A nanobody against PhnG, mutation by mutation

The starting design is a 126-residue nanobody that sits against helices of PhnG, a phosphonate C-P lyase system protein from Rhizobium album.

Target sequence: MTPRSAVPEAEDRRDWMGVLARAPLDLLRASVEGRRPEARRLVGPEVGRIQLRATAPVTGTPFHLGEATVTRCVVEIDGRHGYAVVLGSDAERAELAAVLDALLQDPHRHATLAAELLEPAAAAITERRRRKAGAAQATAAHFFTAARTP

Starting nanobody: QVQLVESGGGLVQAGGSLRLSCAVSGRTFSTYAMGWFRQAPGKEREFVAGISGSGGITYVADSAKGRFTISRDNAKNSVYLQMDSLKPEDTALYYCAAINRSRLLRIRNPSAVDYWGQGTQVTVSS

This is the structural model for those sequences.
Amino acid sequence: MTPRSAVPEAEDRRDWMGVLARAPLDLLRASVEGRRPEARRLVGPEVGRIQLRATAPVTGTPFHLGEATVTRCVVEIDGRHGYAVVLGSDAERAELAAVLDALLQDPHRHATLAAELLEPAAAAITERRRRKAGAAQATAAHFFTAARTP
Amino acid sequence: QVQLVESGGGLVQAGGSLRLSCAVSGRTFSTYAMGWFRQAPGKEREFVAGISGSGGITYVADSAKGRFTISRDNAKNSVYLQMDSLKPEDTALYYCAAINRSRLLRIRNPSAVDYWGQGTQVTVSS
Repeated sequence: MTPRSAVPEAEDRRDWMGVLARAPLDLLRASVEGRRPEARRLVGPEVGRIQLRATAPVTGTPFHLGEATVTRCVVEIDGRHGYAVVLGSDAERAELAAVLDALLQDPHRHATLAAELLEPAAAAITERRRRKAGAAQATAAHFFTAARTP
Repeated sequence: QVQLVESGGGLVQAGGSLRLSCAVSGRTFSTYAMGWFRQAPGKEREFVAGISGSGGITYVADSAKGRFTISRDNAKNSVYLQMDSLKPEDTALYYCAAINRSRLLRIRNPSAVDYWGQGTQVTVSS
């Protein structure tokens, strides 16, 4: 078995991209502003649509749930590409998330960002889910997102 | 490579306390969020408590809230589980777990764990 590296792996990146997509917007803003990165936009932010699919619980049969609006953005910082796809028409979140994705890939910045951004964001997401579970339980559905493939 | 060694288990009377320790070897202890899971005979492994890489964020399962406290000492590369007001239902093999700090949202999910310890037995007598 290959030992886990101190440098982030692709599995870790997929997880933090999900965190960035759902983090409180004020936290994303503060994290970018405090670092003032020099970023070059390569794509967007641009709004698009993705196909939502689900599997019937009993039969396992795939079916079409509909489409979702997403916003995607690609930036470059110091030769690293940051990528974000977020639900809705949310250009600011997409750009902030893309910038932070690029910064998180930098071994020199990663530990500080994990402590100051990813940990508080995860706590906020967990608390938001707890409040929603207490208020409503009914209709959590698994959605297929464009973040999975180019 | 990371290796985890638990200690501090044993036999204790109901209402008693134990402190579990997990010594973590390997290079970058602060790279990991850490957790404790437990497994009773015939049951699935379940989350008990977790702590972020910085130590600033903790999670405790509902069954242990108010009774168990997780902490970490990054200088000693160690994680602790203070277990107070122990009940016979707490009897289990307790495992230390490490997960990359970037995946803290998945700390409760055993399939997301990167490294497991061998476990230390806690037995609570009535």

Numbering runs sequentially along each chain, without an antibody scheme. The binder's CDR2 loop gathers around target Glu119, while CDR3 reaches the target's acidic Glu11, Asp12 and Asp15 and its nonpolar Val19, Ala122 and Ile125. However plausible, all structures and binding effects here are computed, not measured. Each mutant is compared with the parent sequence, meaning the best design so far.

Binder Leu104, in CDR3, rests against target Glu119 and Ala122. Would mutating Leu104 to His make binding weaker or stronger?

Prediction: Much weaker, most likely, so leucine stays. The mutant has no reliably modelled pose. A polar imidazole ring may be a poor partner for the methyl group of Ala122.

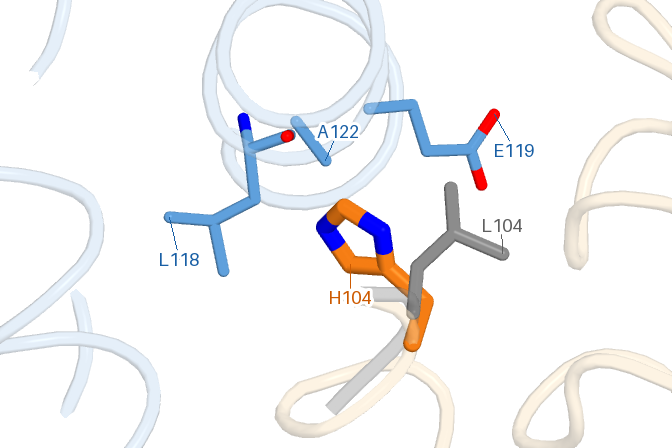
Leu104 to His is overlaid on the parent pose near target Leu118, Glu119 and Ala122, with the old side chain gray, the new one orange and target residues blue. These views use one predicted model apiece and draw its polar contacts as dashes; the description keeps to bonds found in a majority of the models.

Binder Asn100, in CDR3, touches and hydrogen-bonds to target Asp12. What is the binding consequence of Asn100 to Gln?

Prediction: Greatly reduced binding, and asparagine is kept. No dependable placement emerges. Glutamine carries the same amide one carbon farther out, which suggests that reach matters here.

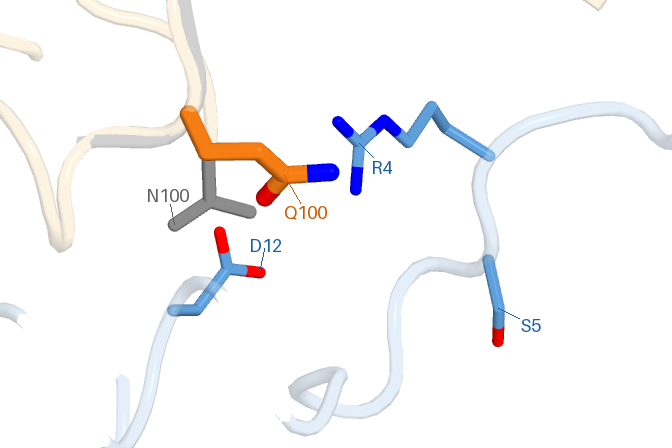
Asn100 to Gln is overlaid on the parent pose near target Arg4, Ser5 and Asp12.

Binder Ser52, in CDR2, lies against target Glu119 and hydrogen-bonds to it. Is Ser52 to Met better, worse or the same for binding?

Prediction: Worse, so the parent sequence stands. Where the mutant sits is uncertain. Methionine is larger and has no hydroxyl to offer the carboxylate, and either difference could hurt.

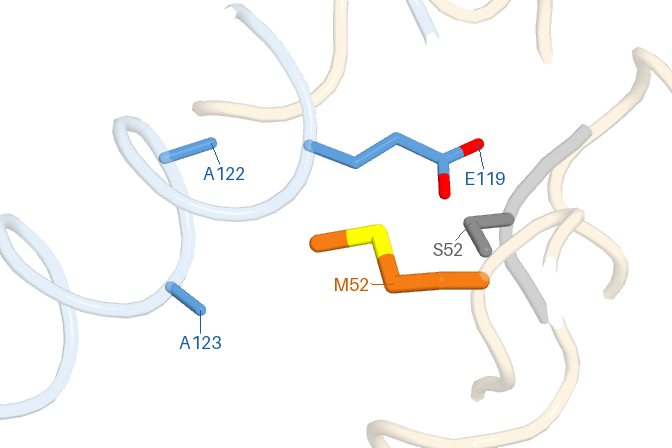
Ser52 to Met is shown with target Glu119, Ala122 and Ala123.

Binder Arg103, in CDR3, forms salt bridges with target Glu11 and Asp12 and touches Asp15, but lies near the target's positive Arg4. Is binding preserved, improved or reduced following Arg103 to Phe?

Prediction: Sharply reduced, and arginine remains. No convincing complex is modelled. Losing two salt bridges probably outweighs any relief from repulsion by Arg4.

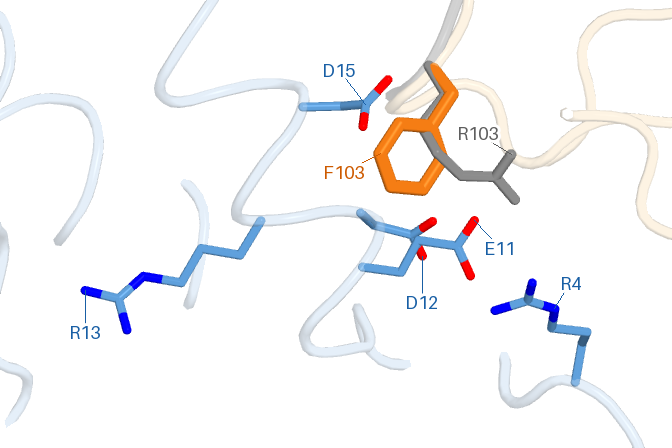
Arg103 to Phe is overlaid on the parent pose near target Arg4, Glu11, Asp12 and Asp15.

Binder Ser102, in CDR3, contacts target Trp16 and hydrogen-bonds to target His110. Might the Ser102 to Lys mutant bind more poorly?

Prediction: Yes, far poorer binding is expected, so serine stays. The mutant's position is unresolved. Despite the acidic residues nearby, lysine may simply be too long for this space.

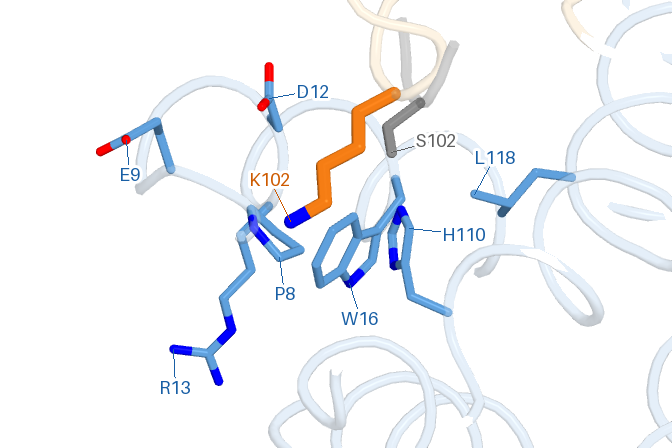
Ser102 to Lys is overlaid on the parent pose near target Asp12, Trp16 and His110.

Binder Val113, in CDR3, makes no lasting contact with the target. How does Val113 to Tyr affect affinity?

Prediction: Computed affinity increases, and this mutant becomes the parent sequence. Tyrosine makes no consistent target contact either. Elsewhere, binder Tyr59 loses contact with target Thr126, and binder Ser102 loses its hydrogen bond to target His110, so that bond appears dispensable. The contacts do not explain the gain.

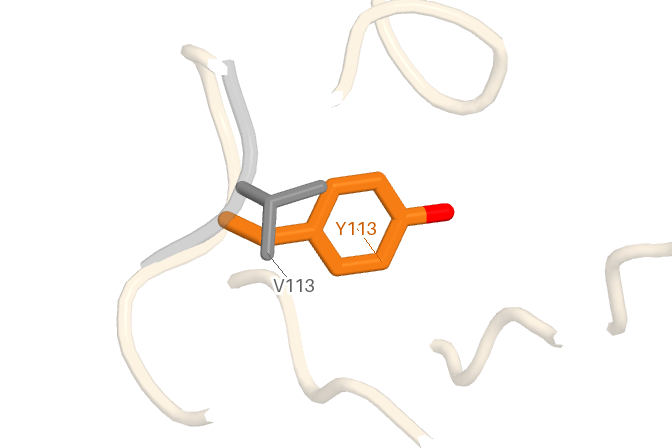
Val113 to Tyr is shown with no target residue close enough to draw.

Binder Arg101, in CDR3, touches target Ala114 and forms a salt bridge with target Glu119. Would Arg101 to Asn weaken binding or strengthen it?

Prediction: Strengthen it, most likely, and Asn101 joins Tyr113 in the parent sequence. The asparagine sits against Glu119 and hydrogen-bonds to it, while binder Asp114 regains a salt bridge with target Arg4 seen in the starting design. A compact amide may fit better than arginine beside a glutamate already surrounded by CDR2.

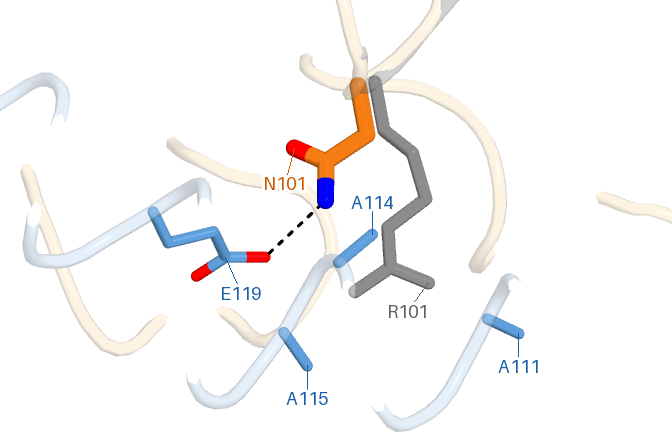
Arg101 to Asn is shown with target Ala114, Ala115 and Glu119.

Binder Ser52 still touches and hydrogen-bonds to target Glu119. What does Ser52 to Arg mean for binding?

Prediction: Greatly reduced binding, so the mutation is dropped. No trustworthy pose is found. Although arginine could pair with glutamate in principle, it probably cannot fit where the small hydroxyl sits.

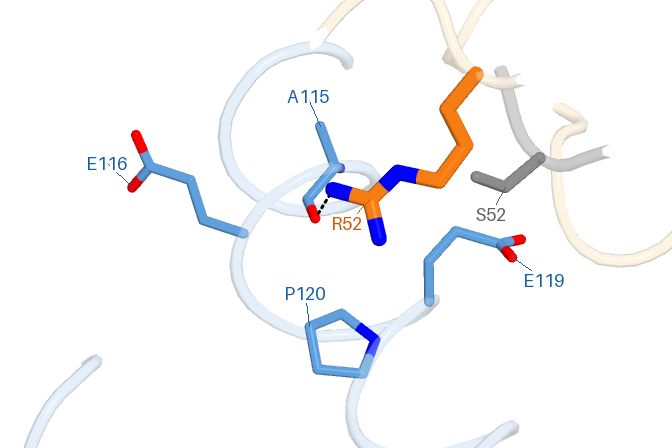
Ser52 to Arg is shown with target Glu116, Glu119 and Pro120.

Ser52 to Lys replaces that same binder hydroxyl beside target Glu119 with a flexible, positive side chain. Is this mutant better than the parent sequence, worse or the same?

Prediction: Far worse, and serine is retained. The binding arrangement is again uncertain. Methionine, arginine and lysine all fare poorly, suggesting a need for a short hydrogen-bonding residue that opposite charge cannot replace.

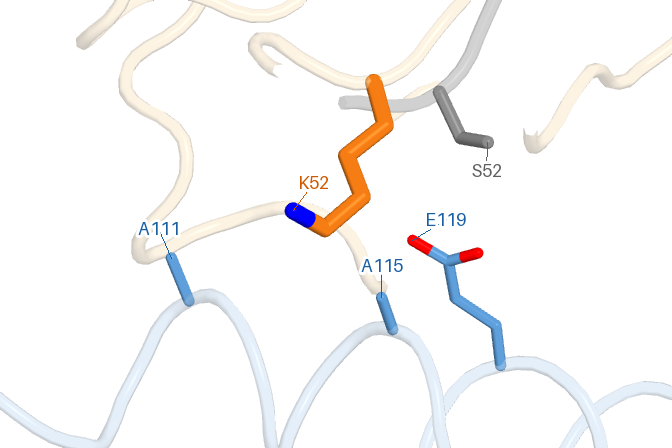
Ser52 to Lys is shown with target Ala111, Ala115 and Glu119.

Binder Arg103 retains its salt bridges to target Glu11 and Asp12 and its contact with Asp15. Does Arg103 to Tyr preserve, improve or reduce binding?

Prediction: Binding is expected to fall steeply, so arginine stays. The mutant cannot be placed with confidence. Like phenylalanine, tyrosine is a neutral ring, and its hydroxyl seems no substitute for a positive charge on this acidic patch.

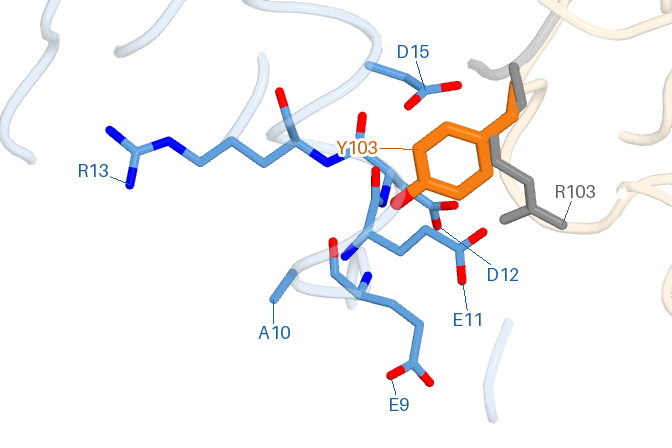
Arg103 to Tyr is overlaid on the parent pose near target Glu11, Asp12 and Asp15.

In the current parent sequence, binder Asn100 rests against target Asp12. Might Asn100 to Leu be expected to weaken binding?

Prediction: Yes, by a large margin, and asparagine remains. Leucine only grazes target Arg4 and Asp12, and binder Arg103 loses its packing against target Glu11. Taken with the glutamine result, this suggests that the position needs both polarity and short reach.

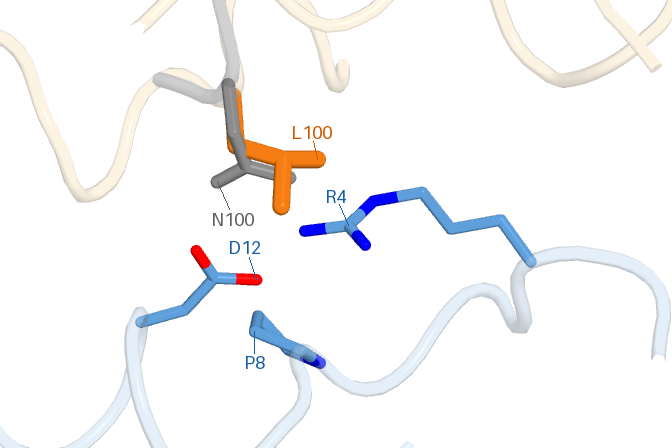
Asn100 to Leu is shown with target Arg4, Pro8 and Asp12.

Binder Arg106, in CDR3, lies against target Asp15 in a salt bridge. What effect does Arg106 to Tyr have on affinity?

Prediction: No discernible effect on modelled affinity, so the parent sequence is unchanged. The nanobody adopts a different pose, with the tyrosine against target Pro107. That contact may offset the lost salt bridge, but it does not show that tyrosine suits the original site.

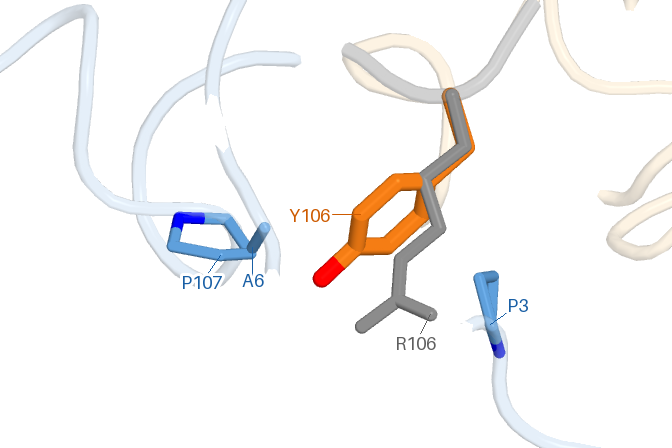
Arg106 to Tyr is shown near target Pro3, Ala6 and Pro107, with the parent overlaid on the mutant's pose.

Binder Leu104 still contacts target Glu119 and Ala122. Would the Leu104 to Phe mutant bind more weakly or more strongly?

Prediction: More weakly, most likely, so leucine is kept. The ring touches both residues plus target Leu118, and the pose shifts. Binder Ile57 gains contact with target Ala122, and binder Ser102 with target His110 and Ala111. However, target Glu119 loses its hydrogen bond from the binder's Gly53 backbone and its contact with Ile57, and binder Asn100 parts from target Asp12. The larger ring seems to gain contacts at the expense of more useful ones.

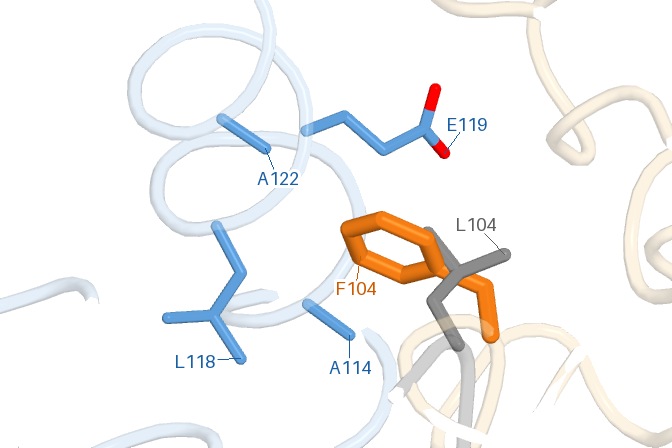
Leu104 to Phe is shown near target Leu118, Glu119 and Ala122, with the parent overlaid on the mutant's pose.

Binder Arg108, in CDR3, has no persistent target contact. What is the consequence of Arg108 to Asn for binding?

Prediction: Enhanced binding, and Asn108 is carried forward. The pose shifts, and both Asn108 and the binder's framework residue Phe47 meet target Phe144. The backbones of binder Gly55 and Gly56 gain hydrogen bonds to target Thr149. Removing a long, charged side chain may let the target's C-terminal segment settle against the nanobody.

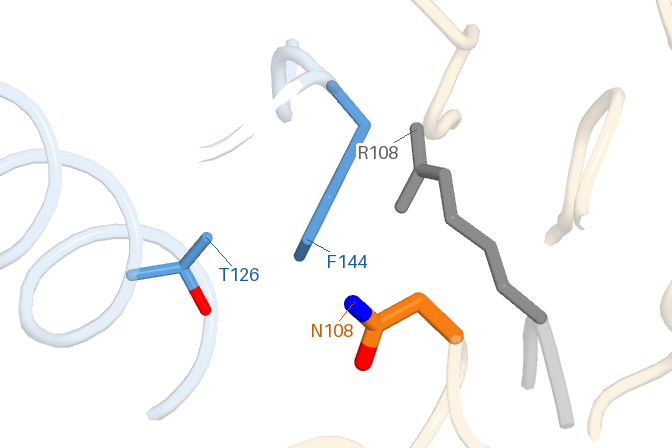
Arg108 to Asn is shown with target Thr126 and Phe144.

Binder Tyr115, in CDR3, now leans on target Pro3. Is Tyr115 to Ile better, worse or the same for binding?

Prediction: About the same, so tyrosine stays. Isoleucine holds no stable target contact, and binder Thr58 loses its packing against target Thr149. The Pro3 contact therefore seems to contribute little.

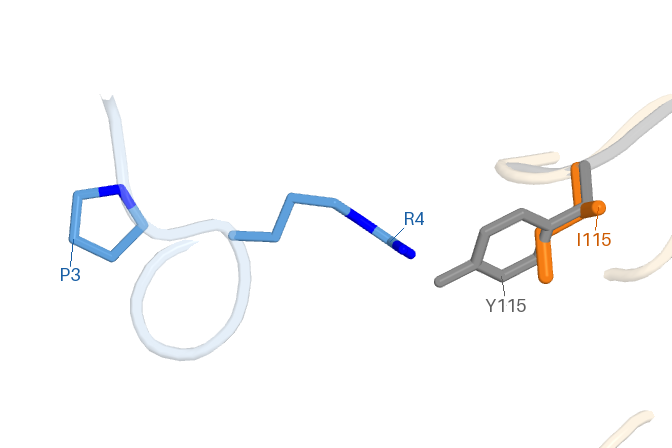
Tyr115 to Ile is shown with target Pro3 and Arg4.

The best design overall combines Val113 to Tyr, Arg101 to Asn and Arg108 to Asn. It is predicted to bind far better than the starting design, and its interface is modelled with confidence.

Final nanobody: QVQLVESGGGLVQAGGSLRLSCAVSGRTFSTYAMGWFRQAPGKEREFVAGISGSGGITYVADSAKGRFTISRDNAKNSVYLQMDSLKPEDTALYYCAAINNSRLLRINNPSAYDYWGQGTQVTVSS

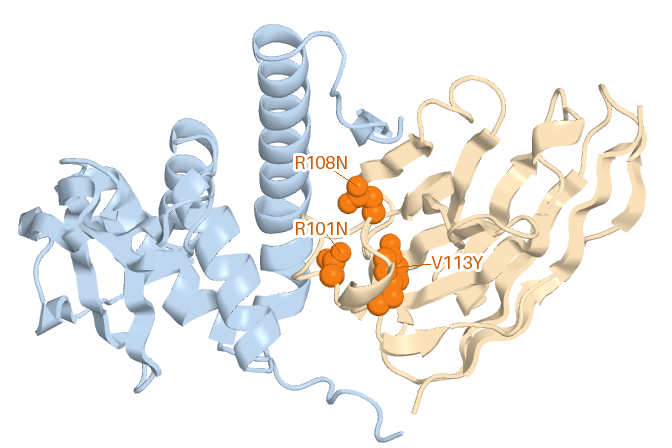
The whole final complex shows the target in pale blue and the binder in pale orange, with side chains that differ from the start as orange spheres.

Against this target, the predictions favor short hydrogen-bonding side chains around target Glu119, supplied by binder Ser52, Ser54 and Asn101. At the target's acidic Glu11, Asp12 and Asp15, they favor a positive Arg103 on the binder, beside a short, polar Asn100 and a small Ser102. Binder Arg106 adds salt bridges there, although tyrosine does about as well in another pose. Aliphatic binder residues Leu104 and Leu105 cover the surface around target Ala122, though Leu105 is untested.

The predictions also favor a compact Asn108 on the binder beside target Phe144, in a pose where binder Gly56, Thr58, Val60 and Asp62 pair backbone to backbone with the target's C-terminal segment. Tyrosine is preferred to valine at binder position 113, for no evident reason. The binder changes they disfavor are long side chains at 52, lysine at 102, glutamine or leucine at 100, and aromatic rings at 103 or 104.